The target is a putative zinc ribbon domain-containing protein from bacteria.

Target sequence: MKTCIACGMPMKAAEDFPGGDQSKDYCVYCAREDGTMQSYPEKLEGMTEFLVRTQGLDHGAAHETAVRLMSKLPAWKDMRTNA

Starting nanobody, numbered sequentially along the chain: EVQLVESGGGLVQPGGSLRLSCAASGRTSSIAVLAWYRQAPGKGRELVAGITYLDVITYADSVKGRFTISRDNAKNTLYLQMNSLRPEDTAVYYCVAIVPVLIGGGPSTGDYKDYWGQGTLVTVSS

Backbone model:
């Protein structure tokens, strides 16, 4: 099972891929309207909001949690070494 | 679409235990969050416990140390182990699946669809 490099969601069917393009390594939820992958700040904001809404975390705690989760994902794990 | 069926509710004495189950079916790979909510008589629905697809687990303060959420991915089943039950835990308990959605044929940040079970009644009384 393929997983999104940017958020970790599983990608099983064509509808999970941007534009149905199964050659992509990121999911439809991490794409912009033009099909390109969201930037780190865009995805961090989205992941933070996800945790606030779904887990009831305050914004600061959600933000720190999102940073930790994203640091382990393939799209973002090298940012520590390149920053 | 996702279907959810809860089971395991019932009448129990204070200090007792119950284990709730929620069987998920349909497009379960699209589920970003599985959660238990409850609604006590005369009150609104409140989050009891949640688990994300990345295994972030959250509990309401009122249940920490007494309730444990878990899941079995092979069975697509969510569990809530409820120990040391109190009369204030009396409520209808709902299994909830939160699924990200697309709007207008494209992704939209923060847009989710909630799927709710029918609920299972837990009564804690002498």
């Amino acid at each position: 099972m393929k997983t999104c490099i940017a958020c970790g969601m599983p990608m099983k069917a064509a509808e999970d891929f941007p534009g149905g393009d199964q050659s992509k390594d990121y999911c439809v939820y991490c794409a912009r309207e033009d099909g390109t992958m969201q930037s780190y700040p865009e995805k961090l904001e989205g992941m933070t909001e996800f945790l606030v809404r779904t887990q009831g975390l305050d914004h600061g705690a959600a933000h720190e949690t999102a940073v930790r989760l994203m640091s382990k994902l393939p799209a973002w794990k090298d940012m520590r070494t390149n920053a | 679409e996702v279907q959810l069926v809860e089971s395991g509710g019932g009448l129990v004495q204070p200090g007792g235990s119950l284990r709730l189950s929620c069987a998920a079916s349909g497009r379960t790979s699209s589920i970003a969050v599985l959660a238990w909510y409850r609604q006590a008589p005369g009150k609104g629905r409140e989050l009891v416990a949640g688990i994300t697809y990345l295994d972030v687990i959250t509990y309401a303060d009122s249940v920490k140390g007494r309730f444990t959420i878990s899941r079995d991915n092979a069975k697509n089943t969510l569990y809530l182990q409820m120990n040391s039950l109190r009369p204030e835990d009396t409520a209808v308990y709902y299994c909830v699946a939160i699924v990200p959605v697309l709007i207008g044929g494209g992704p939209s940040t923060g847009d989710y669809k909630d799927y709710w079970g029918q609920g299972t009644l837990v009564t804690v009384s002498s």

Every structure and binding outcome described here comes from computation rather than experiment.

## Variant 1: position 110

With valine in place of Gly110, the binder is predicted to hold the target more tightly than the starting design does. This CDR3 position gives up a backbone hydrogen bond to target Arg53 and only grazes target Tyr29 and Arg53. Such light contacts hardly explain the gain, though valine may stiffen the loop. The variant becomes the baseline, the design on which changes are made until another surpasses it.

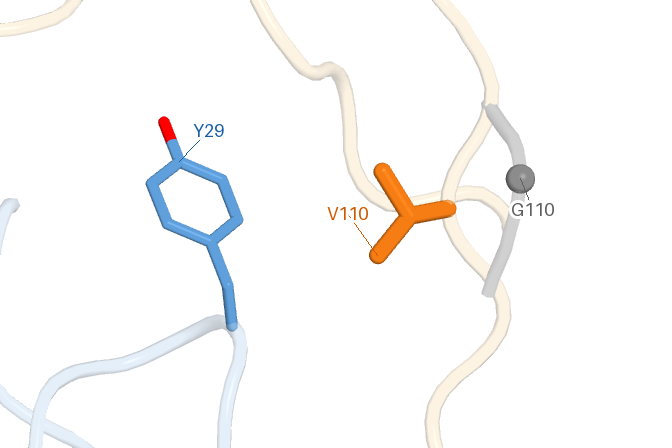
Valine in place of Gly110 near target Tyr29, with the old residue gray, the new one orange and the target blue. Throughout, dashed lines are the polar contacts of just the one model drawn; the description keeps to bonds found in a majority of the models.

## Variant 2: positions 106 and 112

The variant with asparagine in place of Gly106 and valine in place of Tyr112 shows greatly reduced predicted binding. In CDR3, Tyr112 lies against target Phe50 and Arg53, whereas valine reaches only the arginine. Position 106 has little contact to lose, so the missing ring is the likelier cause.

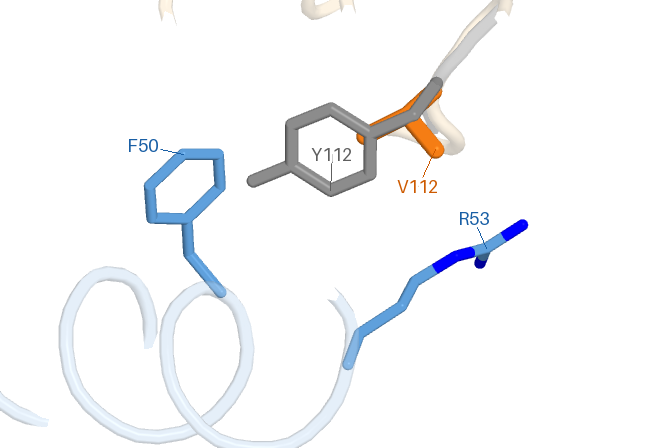
Valine in place of Tyr112, with target Phe50 and Arg53.

## Variant 3: position 108

Glycine in place of Ser108 seems to do nothing for predicted binding. The CDR3 serine has no lasting contact, while glycine forms a backbone-to-backbone hydrogen bond with target Ala31. That bond brings no evident benefit, and the baseline keeps serine.

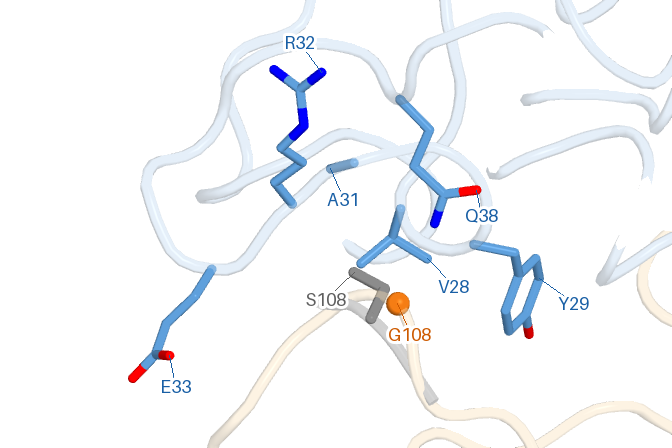
Glycine in place of Ser108, with target Val28, Ala31 and Arg32.

## Variant 4: positions 33 and 52

Introducing threonine in place of Val33 and asparagine in place of Thr52 raises predicted affinity. In CDR1, threonine resembles valine in shape but carries a hydroxyl; it loses contact with target Phe50 and gains a hydrogen bond to target Thr54. In CDR2, Asn52 retains the packing against target Phe50 and Gln55 and adds a hydrogen bond to the glutamine, as do the backbones of binder Gly50 and Val56. Satisfying these polar groups plausibly explains the gain, although neither change is isolated. Both enter the baseline.

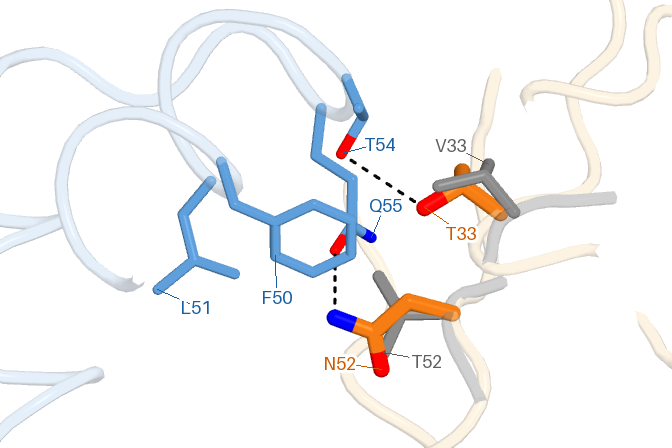
Threonine in place of Val33 and asparagine in place of Thr52, with target Phe50, Thr54 and Gln55.

## Variant 5: position 51

With tryptophan in place of Ile51, modelled binding is worse. Isoleucine only brushes target Gln55, and tryptophan finds no stable partner. Binder Gly50 and Asn52 lose their hydrogen bonds to that glutamine, suggesting that the bulky ring disturbs its CDR2 neighbours.

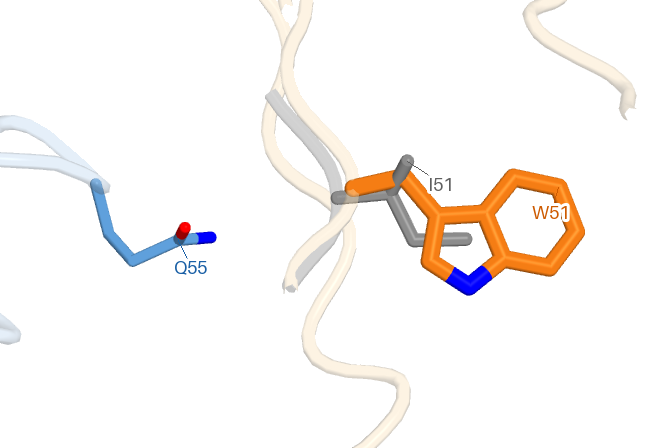
Tryptophan in place of Ile51, with target Gln55.

## Variant 6: positions 108 and 112

With arginine in place of Ser108 and methionine in place of Tyr112, the interface is expected to become much weaker. Arg108, like serine, makes only glancing contacts. Methionine still meets target Phe50 but not target Arg53 or Thr54, so a flexible chain may be a poor substitute for the broad ring.

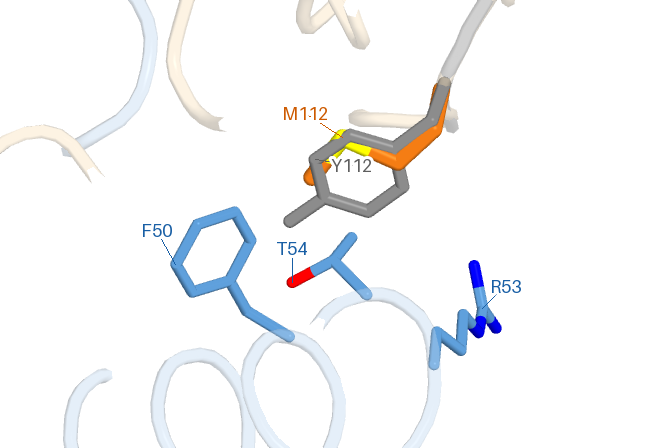
Methionine in place of Tyr112, with target Phe50, Arg53 and Thr54.

## Variant 7: position 108

With glycine in place of Ser108, now alongside Thr33 and Asn52, the binder is predicted to hold on about as tightly as the baseline. Serine skims target Ala31 and Gln38, and glycine makes no persistent contact. The side chain appears dispensable, but the change is not adopted.

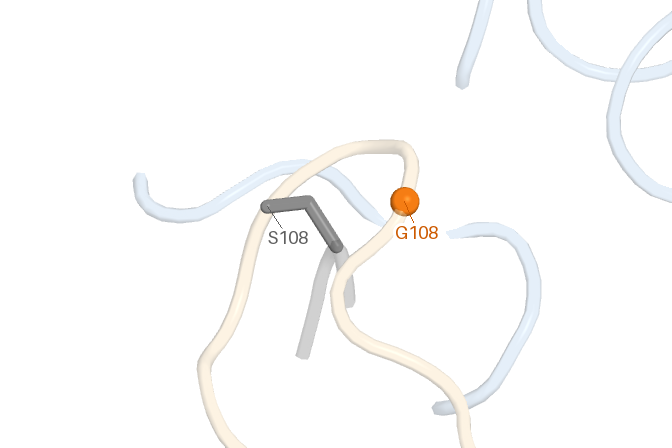
Glycine in place of Ser108, with the old binder laid onto the new pose and no target residue near enough to draw.

## Variant 8: position 112

The variant with asparagine in place of Tyr112 shows sharply reduced computed binding. Close packing against target Phe50, Arg53 and Thr54 dwindles to marginal contact, and the salt bridge to that arginine passes from binder Asp114 to Asp111. This lone change ties the loss to position 112, where a small amide probably cannot cover the surface that tyrosine does.

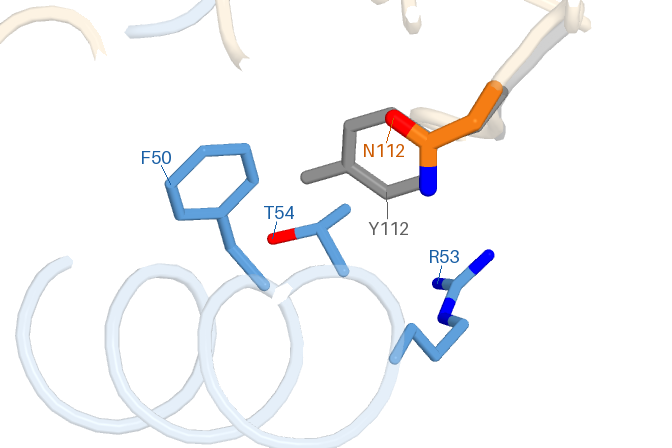
Asparagine in place of Tyr112, with target Phe50, Arg53 and Thr54.

## Variant 9: positions 50 and 51

Asparagine in place of Gly50, with valine in place of Ile51, seems to hurt predicted binding. Glycine's backbone bond to target Gln55 gives way to Asn50 hydrogen bonds with that residue and the target Thr54 backbone, while position 51 stays peripheral. However, binder Leu47, Val56 and Thr58 lose packing against target Gln55, Thr65 and Leu57, respectively, perhaps through crowding.

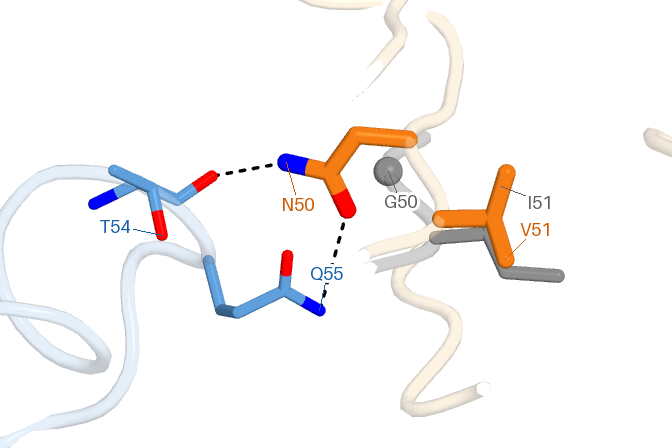
Asparagine in place of Gly50 and valine in place of Ile51, with target Thr54 and Gln55.

## Variant 10: positions 33 and 56

Introducing tyrosine in place of Thr33 and asparagine in place of Val56 greatly lowers predicted affinity. Tyr33 still hydrogen-bonds to target Thr54, now at its backbone. In CDR2, Asn56 loses valine's backbone bond to target Gln55 and its close fit against target Gln55, Thr65 and Leu69. An amide probably suits this partly nonpolar patch poorly, though tyrosine's bulk may also contribute.

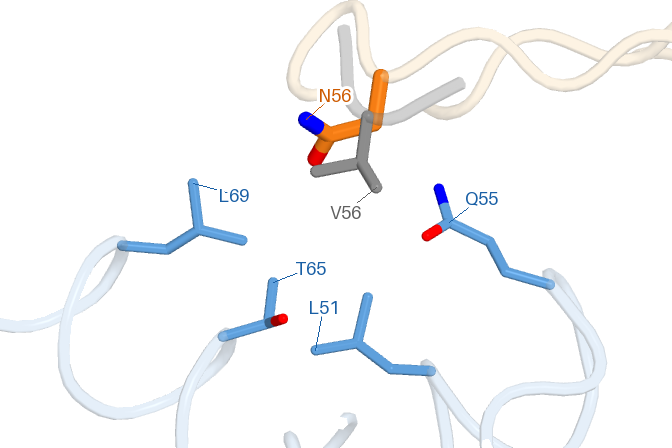
Asparagine in place of Val56, with target Leu51, Gln55, Thr65 and Leu69.

## Variant 11: positions 107 and 112

With threonine in place of Pro107 and histidine in place of Tyr112, modelled binding is far worse. Threonine lacks proline's packing against target Arg32, and histidine reaches target Phe50 and Thr54 but not Arg53. A looser CDR3, a smaller ring or both could be responsible.

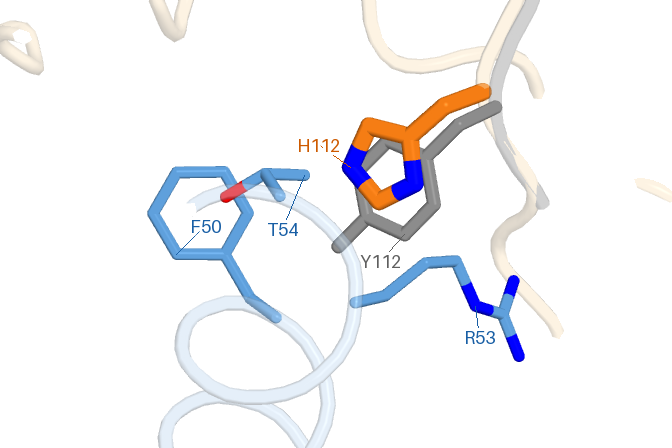
Histidine in place of Tyr112, with target Phe50, Arg53 and Thr54.

## Variant 12: positions 53 and 112

With phenylalanine in place of both Tyr53 and Tyr112, the interface is expected to become much weaker. Both rings keep their packing, but position 53 in CDR2 loses its hydrogen bond to the target Cys7 backbone. Binder Gly50 and Asn52 also lose their bonds to target Gln55. At least one hydroxyl appears to matter, and the contacts point tentatively to that of Tyr53.

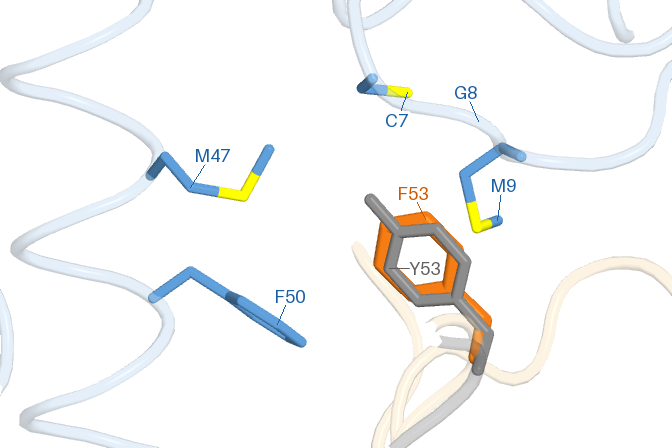
Phenylalanine in place of Tyr53, with target Cys7, Gly8, Met9 and Phe50.

## Variant 13: positions 112 and 114

With serine in place of Tyr112 and leucine in place of Asp114, the binder is predicted to hold on far more loosely than the baseline. Serine hydrogen-bonds to target Arg53, but the ring's packing is gone, and uncharged leucine cannot keep the CDR3 aspartate's salt bridge to that arginine. Binder Thr33 also separates from target Thr54. The new bond apparently cannot offset these losses.

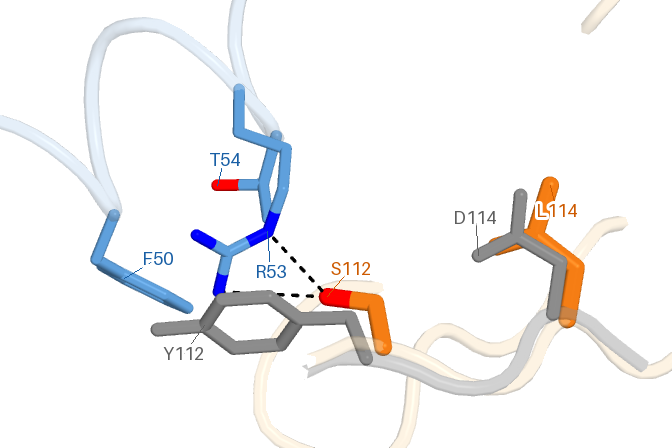
Serine in place of Tyr112 and leucine in place of Asp114, with target Phe50, Arg53 and Thr54.

## Variant 14: positions 58 and 100

The variant with glutamate in place of Thr58 and valine in place of Pro100 shows greatly reduced predicted binding. In CDR2, Glu58 still rests against target Gln55 but loses the hydrogen bond to its backbone and the contact with target Leu57. In CDR3, Val100 touches target Tyr29 without proline's backbone hydrogen bond. Either loss could matter.

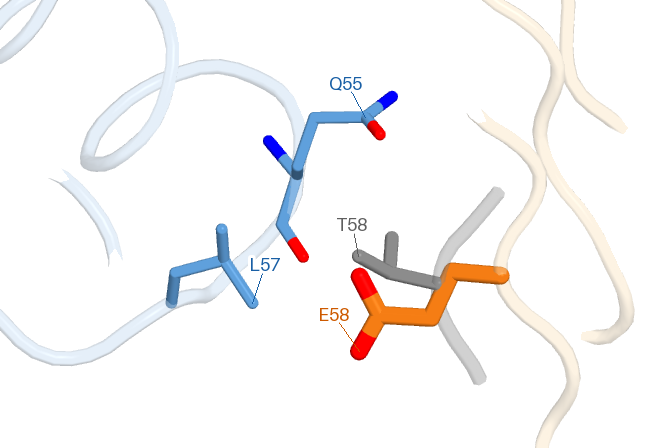
Glutamate in place of Thr58, with target Gln55 and Leu57.

## Variant 15: position 100

Valine in place of Pro100, on its own, seems to hurt predicted binding severely. Packing against target Tyr29 again survives while the backbone bond disappears, and binder Thr33, Leu47 and Gly50 lose contacts around target Thr54 and Gln55. Proline may hold the loop in a shape that seats the wider interface. Since valine alone is so costly, the effect of Glu58 remains unresolved.

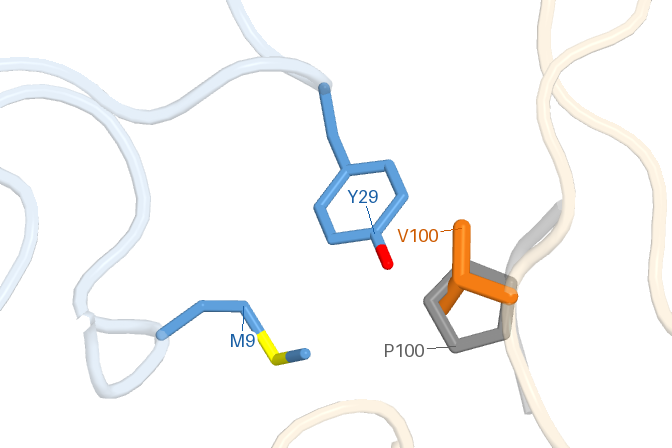
Valine in place of Pro100, with target Met9 and Tyr29.

## Variant 16: positions 27 and 100

Introducing lysine in place of Arg27 and isoleucine in place of Pro100 lowers predicted affinity. In CDR1, lysine keeps the charge but not the salt bridge to target Glu15. Isoleucine preserves the backbone bond and packing with target Tyr29 and also reaches target Phe50, which may explain a milder loss than with valine. The cost cannot be assigned to either change alone.

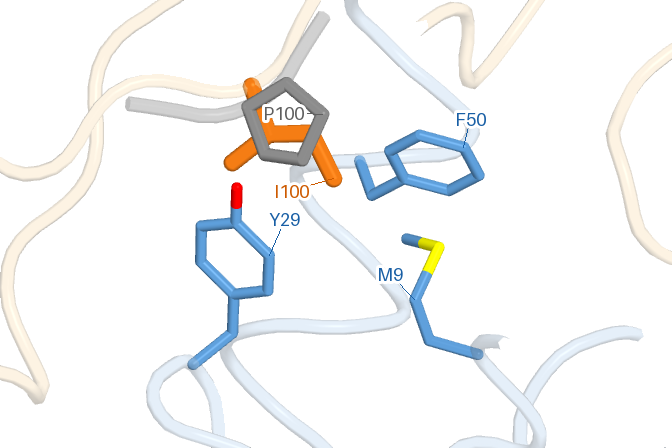
Isoleucine in place of Pro100, with target Met9, Tyr29 and Phe50.

## Variant 17: positions 106 and 108

With arginine in place of Gly106 and glycine in place of Ser108, modelled binding is better. Where Gly106 scarcely reaches target Glu33, arginine lies against it and forms a salt bridge. Gly108 replaces serine's faint contacts with backbone-to-backbone hydrogen bonds to target Val28 and Ala31. Because Gly108 alone is neutral, the gain probably depends on arginine, perhaps helped by glycine letting the loop settle closer. Both changes enter the baseline.

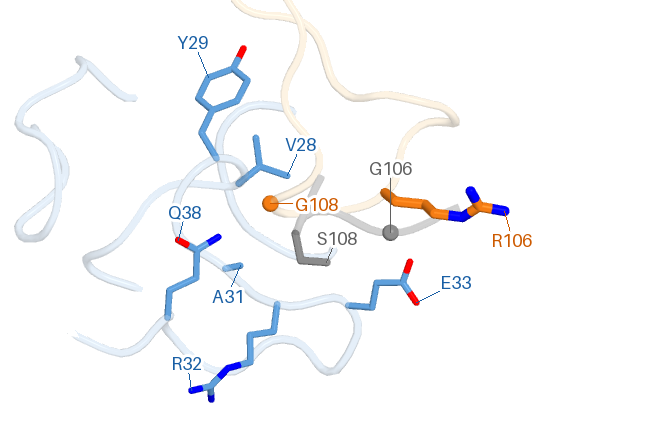
Arginine in place of Gly106 and glycine in place of Ser108, with target Val28, Ala31 and Glu33.

## Variant 18: positions 33 and 112

With glutamine in place of Thr33 and proline in place of Tyr112, the interface is expected to become much weaker. Gln33 adds hydrogen bonds to target Gln55 and the target Thr54 backbone, but binder Gly50 and Asn52 lose theirs to Gln55. Proline retains only target Arg53 among tyrosine's partners. The result fits the earlier losses at position 112, though glutamine may share the blame.

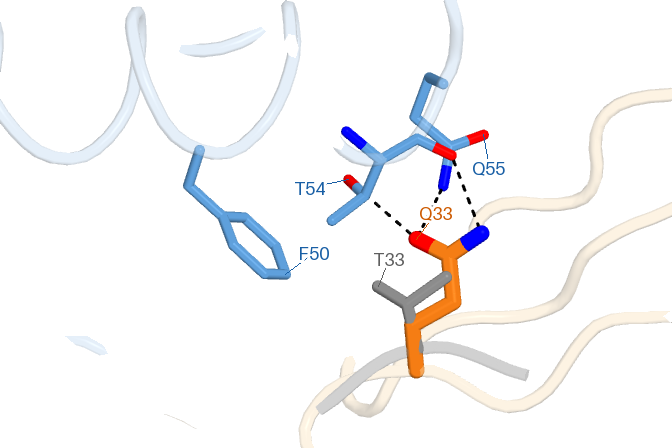
Glutamine in place of Thr33, with target Phe50, Thr54 and Gln55.

## Variant 19: positions 50 and 102

With asparagine in place of Gly50 and tryptophan in place of Leu102, the binder is predicted to hold on far more loosely than the baseline. In CDR3, tryptophan meets target Val28 and Tyr29, as leucine does. Asn50 again bonds to target Thr54 and Gln55 while binder Leu47, Val56 and Thr58 lose contacts. The recurrence suggests that position 50 has little room, although a cost from tryptophan cannot be excluded.

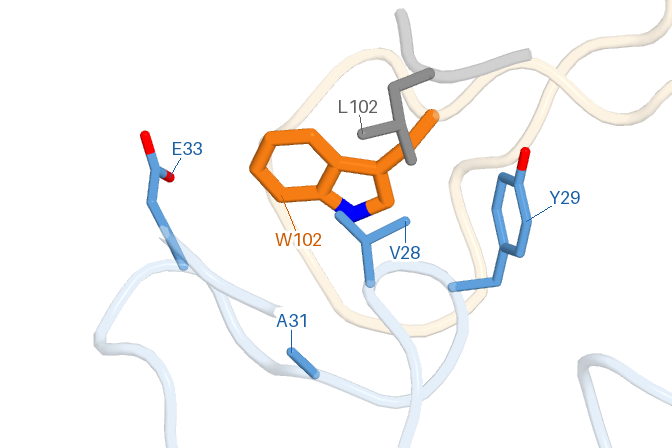
Tryptophan in place of Leu102, with target Val28, Tyr29, Ala31 and Glu33.

## What the predictions favor

Variant 17 ranks highest, with far better predicted binding than the starting design. It carries Thr33, Asn52, Arg106, Gly108 and Val110.

Final sequence: EVQLVESGGGLVQPGGSLRLSCAASGRTSSIATLAWYRQAPGKGRELVAGINYLDVITYADSVKGRFTISRDNAKNTLYLQMNSLRPEDTAVYYCVAIVPVLIGGRPGTVDYKDYWGQGTLVTVSS

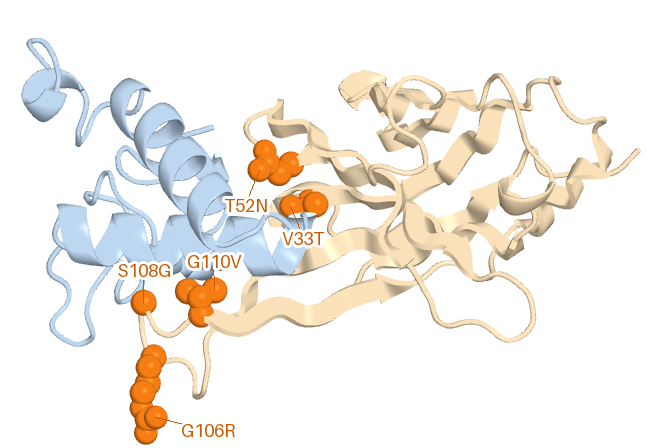
The final complex, with the target pale blue, the binder pale orange and side chains that differ from the start as orange spheres.

The predictions favor a binder that covers the target helix bearing Phe50, Arg53, Thr54 and Gln55 with both aromatic packing and hydrogen bonds. Binder Tyr112 supplies a broad ring, and every variant lacking it fares far worse, although only one replaces it alone. Compact polar residues at binder positions 33 and 52, favored as a pair, engage target Thr54 and Gln55. Around them, mostly paired changes support keeping glycine at 50, a nonpolar side chain at 56 and tyrosine at 53, which bonds to the target Cys7 backbone.

Along target Val28 to Glu33, the predictions favor a CDR3 with proline at 100, valine at 110 and arginine at 106 facing the target glutamate, accompanied by glycine at 108. They disfavor a bulky ring at binder position 51, smaller side chains at 112, and new hydrogen bonds that come at the expense of existing packing.